Side-chain swaps in a nanobody designed against FliT

The target was the flagellar protein FliT from Gallaecimonas.

Target sequence: MTPPLKVQIDALARTLLASAKAREWLALARHDQTTAKLLDSLKPVPAELTAALANLKRAHQEAMALAEAEKQRLSGQINHVRDNQEGLRAYRQMEEIA

Starting nanobody, numbered sequentially along the chain: EVQLQASGGGFVQPGGSLRLSCAASGATSDFIAMGWFRQAPGKEREFVSAITARGGPTHYYADSVKGRFTISRDNSKNTVYLQMNSLRAEDTATYYCAWFGPGRGGPGYLYWGQGTQVTVSS

The predicted pose of the binder on its target:
Amino acid sequence: MTPPLKVQIDALARTLLASAKAREWLALARHDQTTAKLLDSLKPVPAELTAALANLKRAHQEAMALAEAEKQRLSGQINHVRDNQEGLRAYRQMEEIA
Amino acid sequence: EVQLQASGGGFVQPGGSLRLSCAASGATSDFIAMGWFRQAPGKEREFVSAITARGGPTHYYADSVKGRFTISRDNSKNTVYLQMNSLRAEDTATYYCAWFGPGRGGPGYLYWGQGTQVTVSS
Repeated sequence: MTPPLKVQIDALARTLLASAKAREWLALARHDQTTAKLLDSLKPVPAELTAALANLKRAHQEAMALAEAEKQRLSGQINHVRDNQEGLRAYRQMEEIA
Repeated sequence: EVQLQASGGGFVQPGGSLRLSCAASGATSDFIAMGWFRQAPGKEREFVSAITARGGPTHYYADSVKGRFTISRDNSKNTVYLQMNSLRAEDTATYYCAWFGPGRGGPGYLYWGQGTQVTVSS
């Protein structure tokens, strides 16, 4: 086992999840790019890192799921505002009567 | 790009102590991990110690230095230290600081600083 690579992979997995849970989306994007560079450096993949890389994959998938959930939540709030424009209609009706 | 400045090397007698410092600049975010490697003449570079920024176990040591060396970071999070106690002749090497994480001008990955010499001799 090469502790520096395993340490890097495990720390990256934790960082991806932590960034997503904290809604630090710019940081998550940077860590995703770092992940890509690390994975490119591991071709071919050493057998002793298989479990660590599986954990990184799960963490990455979970981080992406958190980002998608936040996107859906915000989209719902935007749609609610757009669908519920009663104030604007009432305001414009008042201007027309006046 | 991340720039690493290592310092604190020197000559010391066996059993003595030294404290190495590594200051990082040019990063767009905190490190994922920072650490120390060393290389003695005629030998391959070997892992010494690392510290990770978030969650889980944060302090890592090679078996050869456990109990003698301590890695730490300051509150600013851009400087790490290696306290080296009970030094032995076999600890003689050039010590290199490493940064794992995003860089200033791109995604980063792994950056190396220039080395600082540690010589343990009577």

Every structure here was modeled, so all binding outcomes are predictions rather than measurements.

Round 1 made G55S/F100L in the starting design and gave a large predicted loss. In CDR2, the backbone of Gly55 had hydrogen-bonded to target Arg14, while Phe100 in CDR3 had rested against target Gln8, Leu12 and Thr34. The variant could not be placed reliably on the target. Serine may have restricted the loop, or leucine may have covered too little of the surface under the ring.

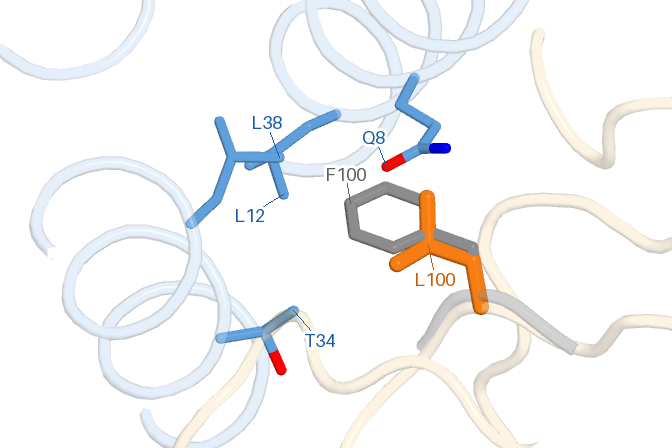
F100L on the earlier design's pose near target Gln8, Leu12, Thr34 and Leu38, with the old side chain gray, the new one orange and target residues blue. The close-ups each come from a single predicted structure, whose polar contacts are dashed; the description keeps to bonds found in a majority of the models.

Round 2, R54K/P102Y, was predicted to destabilize the complex severely. Arg54 in CDR2 had formed a salt bridge with target Glu24, hydrogen-bonded to Arg14 and Ser19, and touched Thr15 and Ala18. Pro102 in CDR3 had lain against target Arg30 and His31. No dependable binding mode emerged. Lysine keeps the charge but offers fewer hydrogen bonds, and tyrosine may have been too bulky.

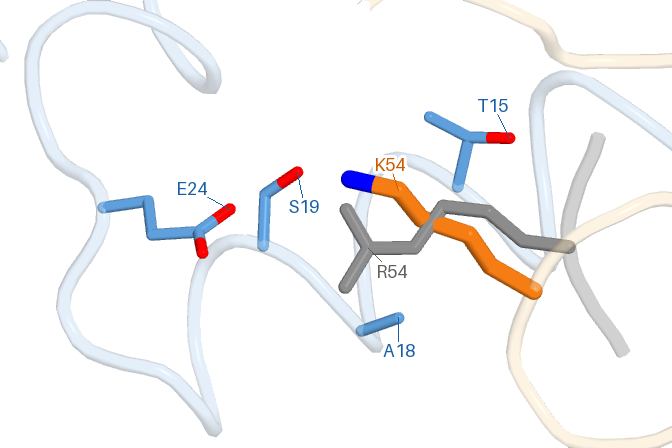
R54K beside target Thr15, Ala18, Ser19 and Glu24.

In round 3, the CDR3 swaps F100L/G108Y/Y109N underperformed badly in silico. Besides shrinking Phe100, they put a ring at Gly108, which had only grazed target Lys37, and removed Tyr109, which had contacted target Lys37 and Leu38 and hydrogen-bonded to Ser41. The variant's placement was uncertain, but giving up both existing aromatic contacts was plausibly costly.

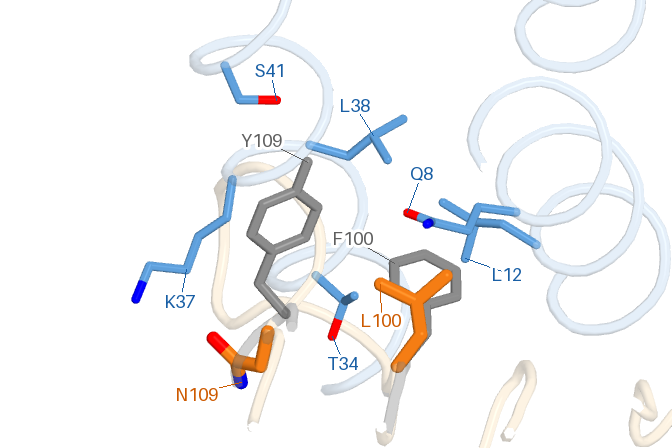
F100L and Y109N on the earlier design's pose, with target Gln8, Leu12, Thr34, Lys37, Leu38 and Ser41.

The round 4 variant, I32Y/F100L/Y109N, was predicted to bind more weakly. Ile32 in CDR1 had sat against target Ala11, Leu12, Thr15 and His31. In a shifted pose, Tyr32 left Ala11 but hydrogen-bonded to target His31 and Thr34. Leu100 retained only target Gln8, Asn109 found no lasting partner, and the binder's Thr52 and Arg54 lost their hydrogen bonds to target Arg14. These losses apparently outweighed the tyrosine's additions.

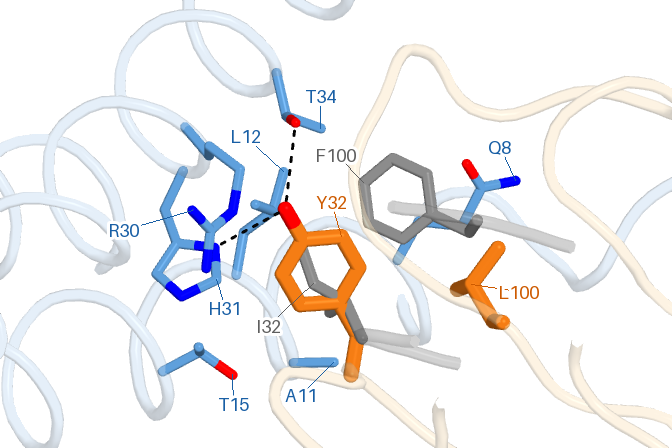
I32Y and F100L among target Gln8, Ala11, Leu12, Thr15, Arg30, His31 and Thr34.

A large predicted loss followed F100R/G108L in round 5, and the binder had no well-defined position. Arginine would have brought charge to the partly hydrophobic patch around target Leu12, while leucine added bulk and reduced backbone freedom near target Lys37. Either could have contributed.

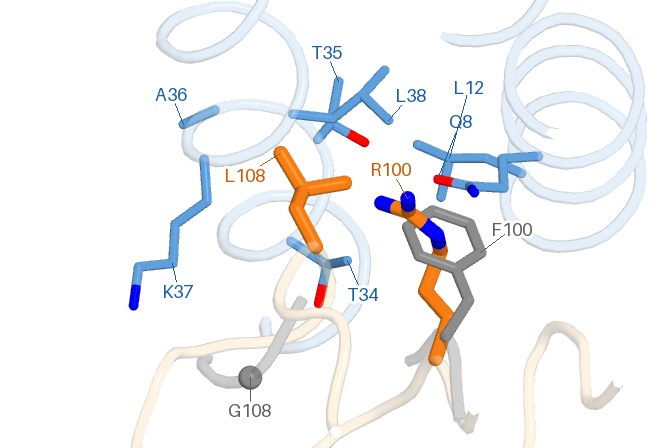
F100R and G108L on the earlier design's pose, near target Gln8, Leu12 and Thr34 through Leu38.

Round 6 introduced Y109K/L110E in CDR3 and was predicted to destabilize the complex. Lys109 kept none of the tyrosine's contacts, perhaps because its charge was unwelcome beside target Lys37. Leu110 had only brushed target Gln8, whereas Glu110 touched target Thr2 and hydrogen-bonded to the Met1 backbone. The pose moved, however, separating the binder's Ile32 from target Thr15 and its Phe100 from target Leu12.

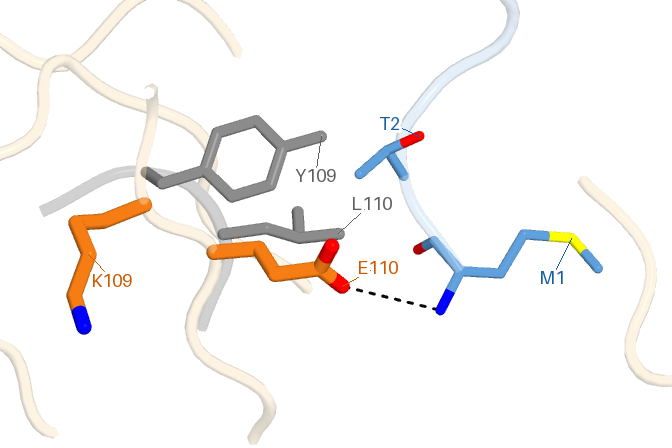
Y109K and L110E with target Met1 and Thr2, the old binder superimposed on the new pose.

In round 7, the CDR2 pair R54K/P57L underperformed in silico. Lys54 preserved the salt bridge to target Glu24 and contact with Ala18, but lost Arg14, Thr15 and Ser19. Leu57 lacked proline's backbone hydrogen bond to target Arg14. The binder's Thr58 took up that arginine as Thr52 released it. Keeping the charge at position 54 was apparently not enough to preserve this network.

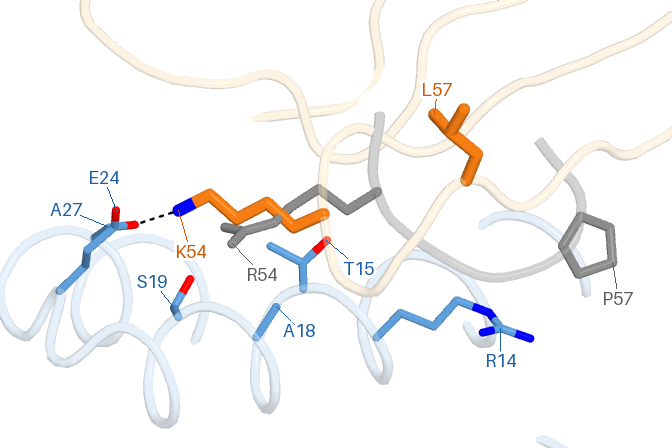
R54K and P57L near target Arg14, Thr15, Ala18, Ser19, Glu24 and Ala27.

Round 8, S29A/G55R, was predicted to bind far more weakly and yielded no trustworthy pose. Ser29 in CDR1 had scarcely met target Arg30, which made position 55 the likelier cause. An arginine there would have restricted the backbone and placed positive charge beside target Arg14.

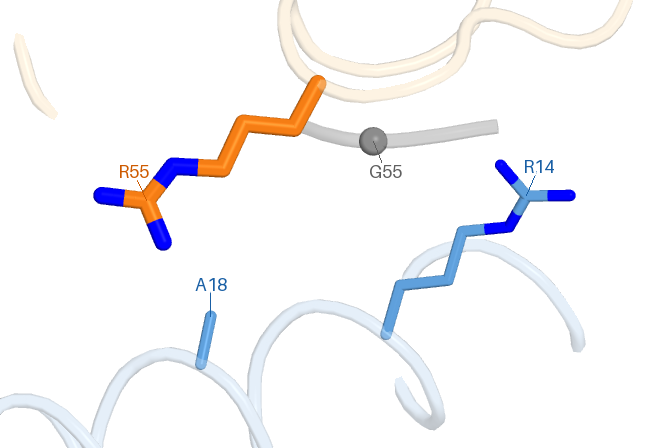
G55R next to target Arg14 and Ala18.

With T28Q/I32V/F100Q, round 9 produced a large predicted loss. Thr28 in CDR1 had been peripheral, just reaching target Arg30, but Ile32 and Phe100 had both contacted target Leu12. The modeled placement was unreliable. Shortening one side chain and making the other polar probably weakened this shared hydrophobic contact.

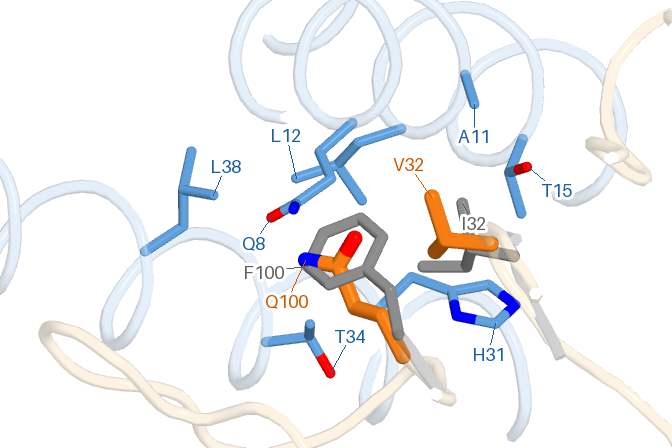
I32V and F100Q on the earlier design's pose, with target Gln8, Ala11, Leu12, Thr15, His31, Thr34 and Leu38.

Round 10 made P102S/G105A/P107F in CDR3 and gave a predicted gain. Ser102 stayed against target Arg30 and His31 and added hydrogen bonds to His31 and Thr34, which proline's side chain cannot make. Ala105 lightly met target Gln33, where glycine had had no stable contact. Phe107 only skimmed target Lys37, although proline had rested on both Gln33 and Lys37. The binder's Asp30 also gained a salt bridge to target Arg30. The small hydroxyl side chain was the most plausible contributor, though it was not tested alone. This variant replaced the starting design as the current lead.

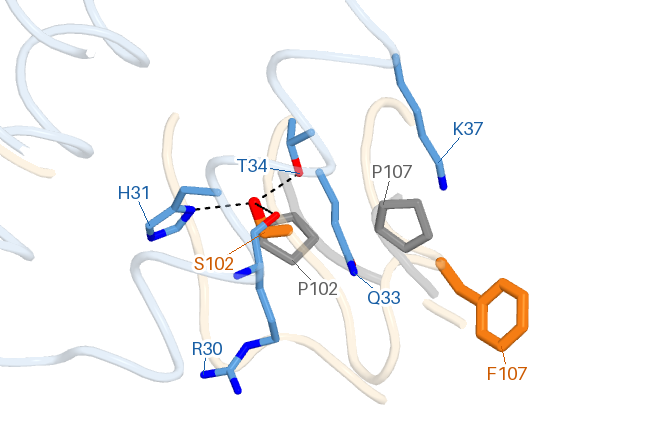
P102S and P107F beside target Arg30, His31, Gln33, Thr34 and Lys37.

In round 11, G55A/S102I was predicted to destabilize the complex greatly, leaving no credible pose. Isoleucine removed the hydroxyl that had bonded to target His31 and Thr34 and added branched bulk. Even alanine's methyl group may have disturbed the CDR2 backbone beside target Arg14.

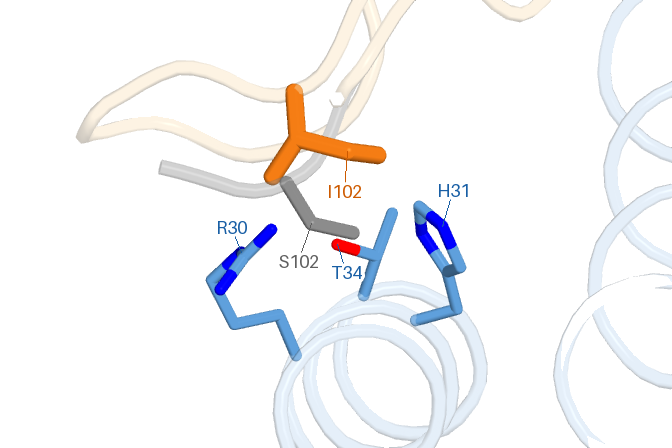
S102I near target Arg30, His31 and Thr34.

Round 12's CDR3 swaps, G108P/L110I, outperformed the current lead in silico and were carried forward. Position 108 traded a light touch on target Lys37 for one on Thr34, and Ile110 contacted target Thr2 as leucine had. Elsewhere, the binder's Ala50, Thr52 and Arg54 gained contacts with target Val7, Arg14 and Thr15, respectively, while its Ile32 lost Thr15 and His31. The contacts did not clearly explain the result; proline may have stiffened the loop in a useful shape.

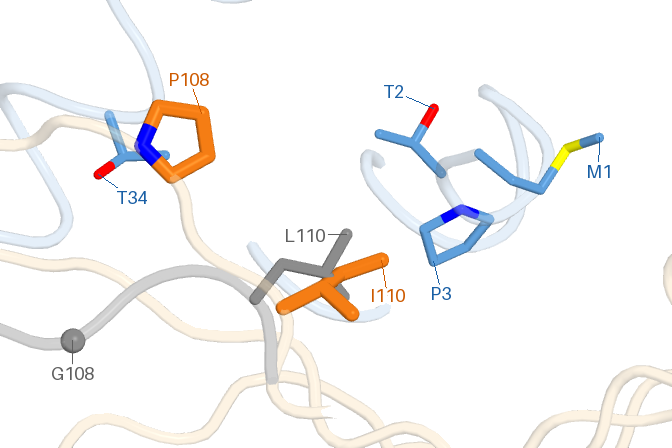
L110I and G108P with target Met1, Thr2, Pro3 and Thr34, the old binder superimposed on the new pose.

The round 13 variant, D30Y/I32Y in CDR1, was predicted to bind more tightly and became the current lead. Tyr30 exchanged aspartate's salt bridge to target Arg30 for contact with Ala27, Arg30 and His31. Ile32 had by then touched only target Ala11 and Leu12, whereas Tyr32 also reached Thr15, His31 and Thr34 and hydrogen-bonded to His31. Broader coverage probably compensated for the lost charge pair. Unlike in round 4, Tyr32 was accompanied by Phe100, which regained target Leu12.

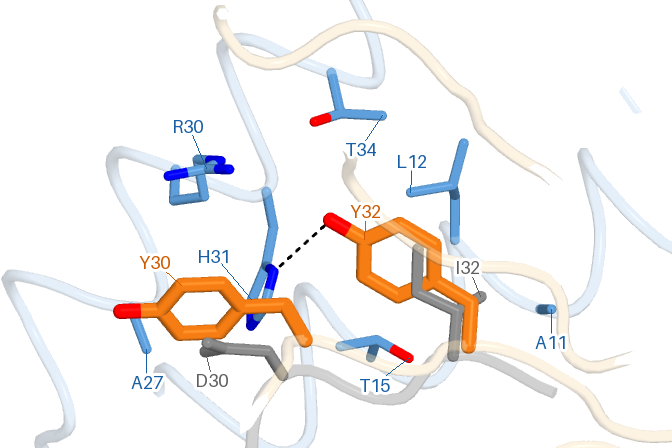
I32Y and D30Y among target Ala11, Leu12, Thr15, Ala27, Arg30, His31 and Thr34.

Round 14, A33P/P108V/I110V, brought a large predicted loss and no convincing placement. Ala33 in CDR1 had lain at the edge of target Val7 and Ala11. In the current lead, Pro108 rested on target Thr34 and Leu38, and Ile110 on target Pro3. Proline at 33 may have distorted the backbone, while the valines relaxed CDR3 and shortened its reach.

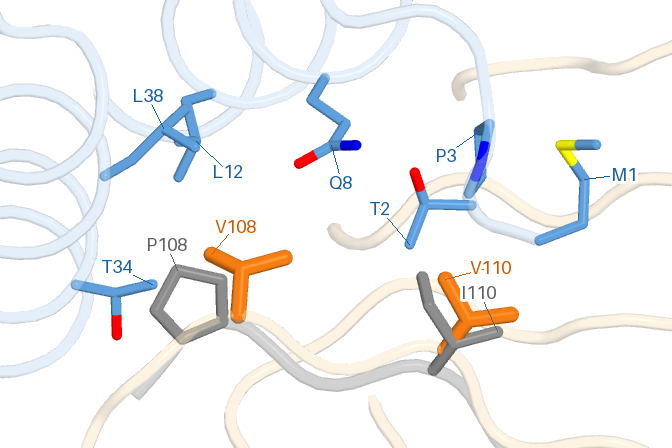
P108V and I110V on the earlier design's pose, near target Met1, Thr2, Pro3, Gln8, Leu12, Thr34 and Leu38.

In round 15, Y32I/A33L was predicted to stabilize the complex, and both swaps entered the current lead. The restored Ile32 held target Ala11, Leu12, Thr15 and His31, giving up Thr34 and the hydrogen bond to His31. Leu33 settled against target Pro3, Val7 and Ala11, a nonpolar patch that alanine had hardly reached. The binder's Tyr60 also gained target Ala11, and its Phe100 gained Pro3. Filling that patch probably outweighed the lost tyrosine contacts, although the swaps were not separated.

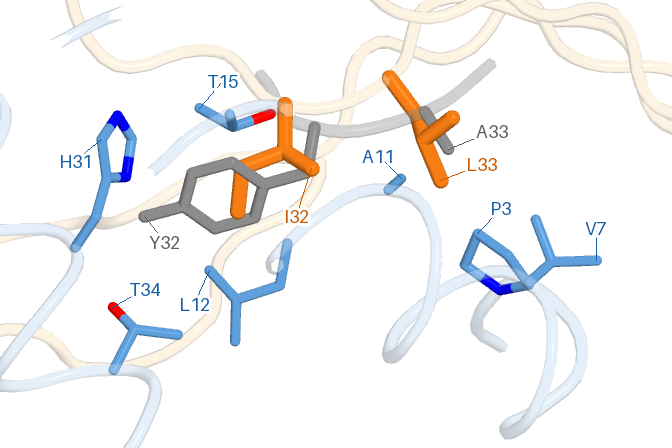
Y32I and A33L against target Pro3, Val7, Ala11, Leu12, Thr15, His31 and Thr34.

Round 16 combined G55L/F100P/F107L and fell far behind the current lead in silico, with an unresolved pose. Phe100 had covered target Pro3 and Gln8, and Phe107 had leaned on target Lys37, so both swaps removed contacting rings. Gly55 had only grazed target Ala18, suggesting that any need for glycine there concerned loop shape.

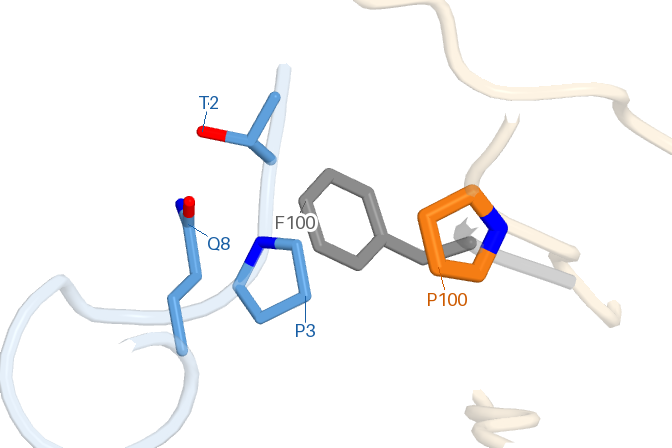
F100P on the earlier design's pose, beside target Thr2, Pro3 and Gln8.

Much weaker binding was predicted for I32R/T58K in round 17, and no pose could be trusted. Arginine put charge where isoleucine had met target Ala11, Leu12, Thr15 and His31. In CDR2, Thr58 had touched and hydrogen-bonded to target Arg14, which a lysine would be expected to repel.

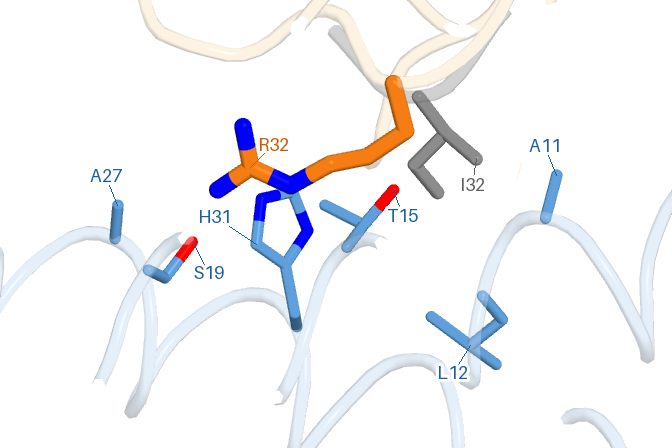
I32R on the earlier design's pose, near target Ala11, Leu12, Thr15, Ser19, Ala27 and His31.

Round 18, G103W/F107Y in CDR3, gave a large predicted loss. Gly103 had made a backbone hydrogen bond to target Arg30, whereas Trp103 lay against target Thr34 and Lys37. Tyr107 did not maintain phenylalanine's contact with Lys37. The binder's Ser102 lost target Arg30 and its hydrogen bond to His31, and Ile32 also lost His31. The bulky indole may have rearranged the loop at its neighbors' expense.

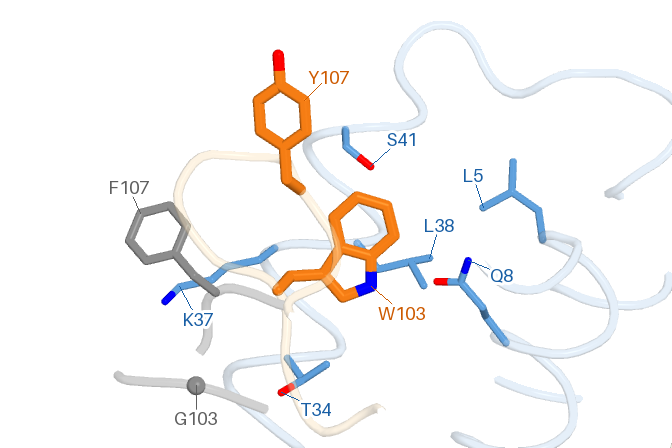
G103W and F107Y with target Leu5, Gln8, Thr34, Lys37, Leu38 and Ser41, the old binder superimposed on the new pose.

The best design overall came from round 15. It carried D30Y/A33L/P102S/G105A/P107F/G108P/L110I, had a confidently modeled interface, and was predicted to bind far more tightly than the starting nanobody.

Final sequence: EVQLQASGGGFVQPGGSLRLSCAASGATSYFILMGWFRQAPGKEREFVSAITARGGPTHYYADSVKGRFTISRDNSKNTVYLQMNSLRAEDTATYYCAWFGSGRAGFPYIYWGQGTQVTVSS

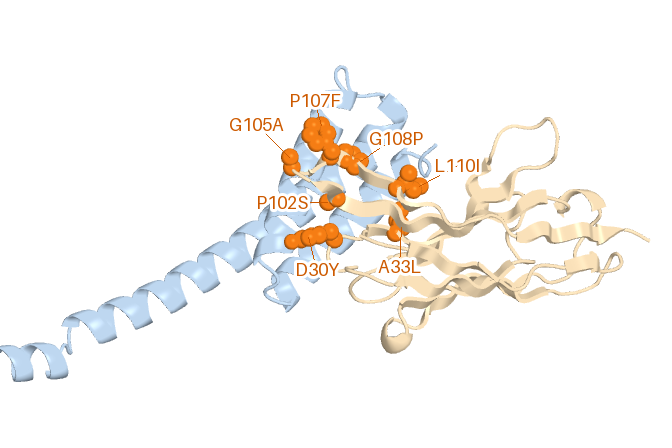
The whole final complex, with the target pale blue, the binder pale orange and side chains that differ from the start as orange spheres.

Against this target, the predictions favored nonpolar coverage of its N-terminal residues and first helix. The binder supplied isoleucine at 32 for target Ala11, Leu12, Thr15 and His31, with tyrosine also workable; leucine at 33 for target Pro3, Val7 and Ala11; and phenylalanine at 100 for target Pro3 and Gln8. Framework Phe37, Phe47 and Trp112 covered target Met1 through Pro4, while framework Tyr60 lay on target Val7 and Ala11 and hydrogen-bonded to Asp10.

Along the target's Ala27 to Lys37 stretch, the favored binder had tyrosine at 30, a small hydrogen-bonding serine at 102, backbone hydrogen bonds from Gly103, Ala105 and Gly106, phenylalanine at 107 and proline at 108. In CDR2, it kept Arg54 for target Glu24 and Thr58 for target Arg14.

The predictions disfavored variants that replaced the binder's Gly55, Phe100 or Tyr109, shortened Arg54 to lysine, placed bulk at 102 or 103, or added positive charge at 32 or near target Arg14. Because every round combined swaps, these preferences remained inferences about individual positions.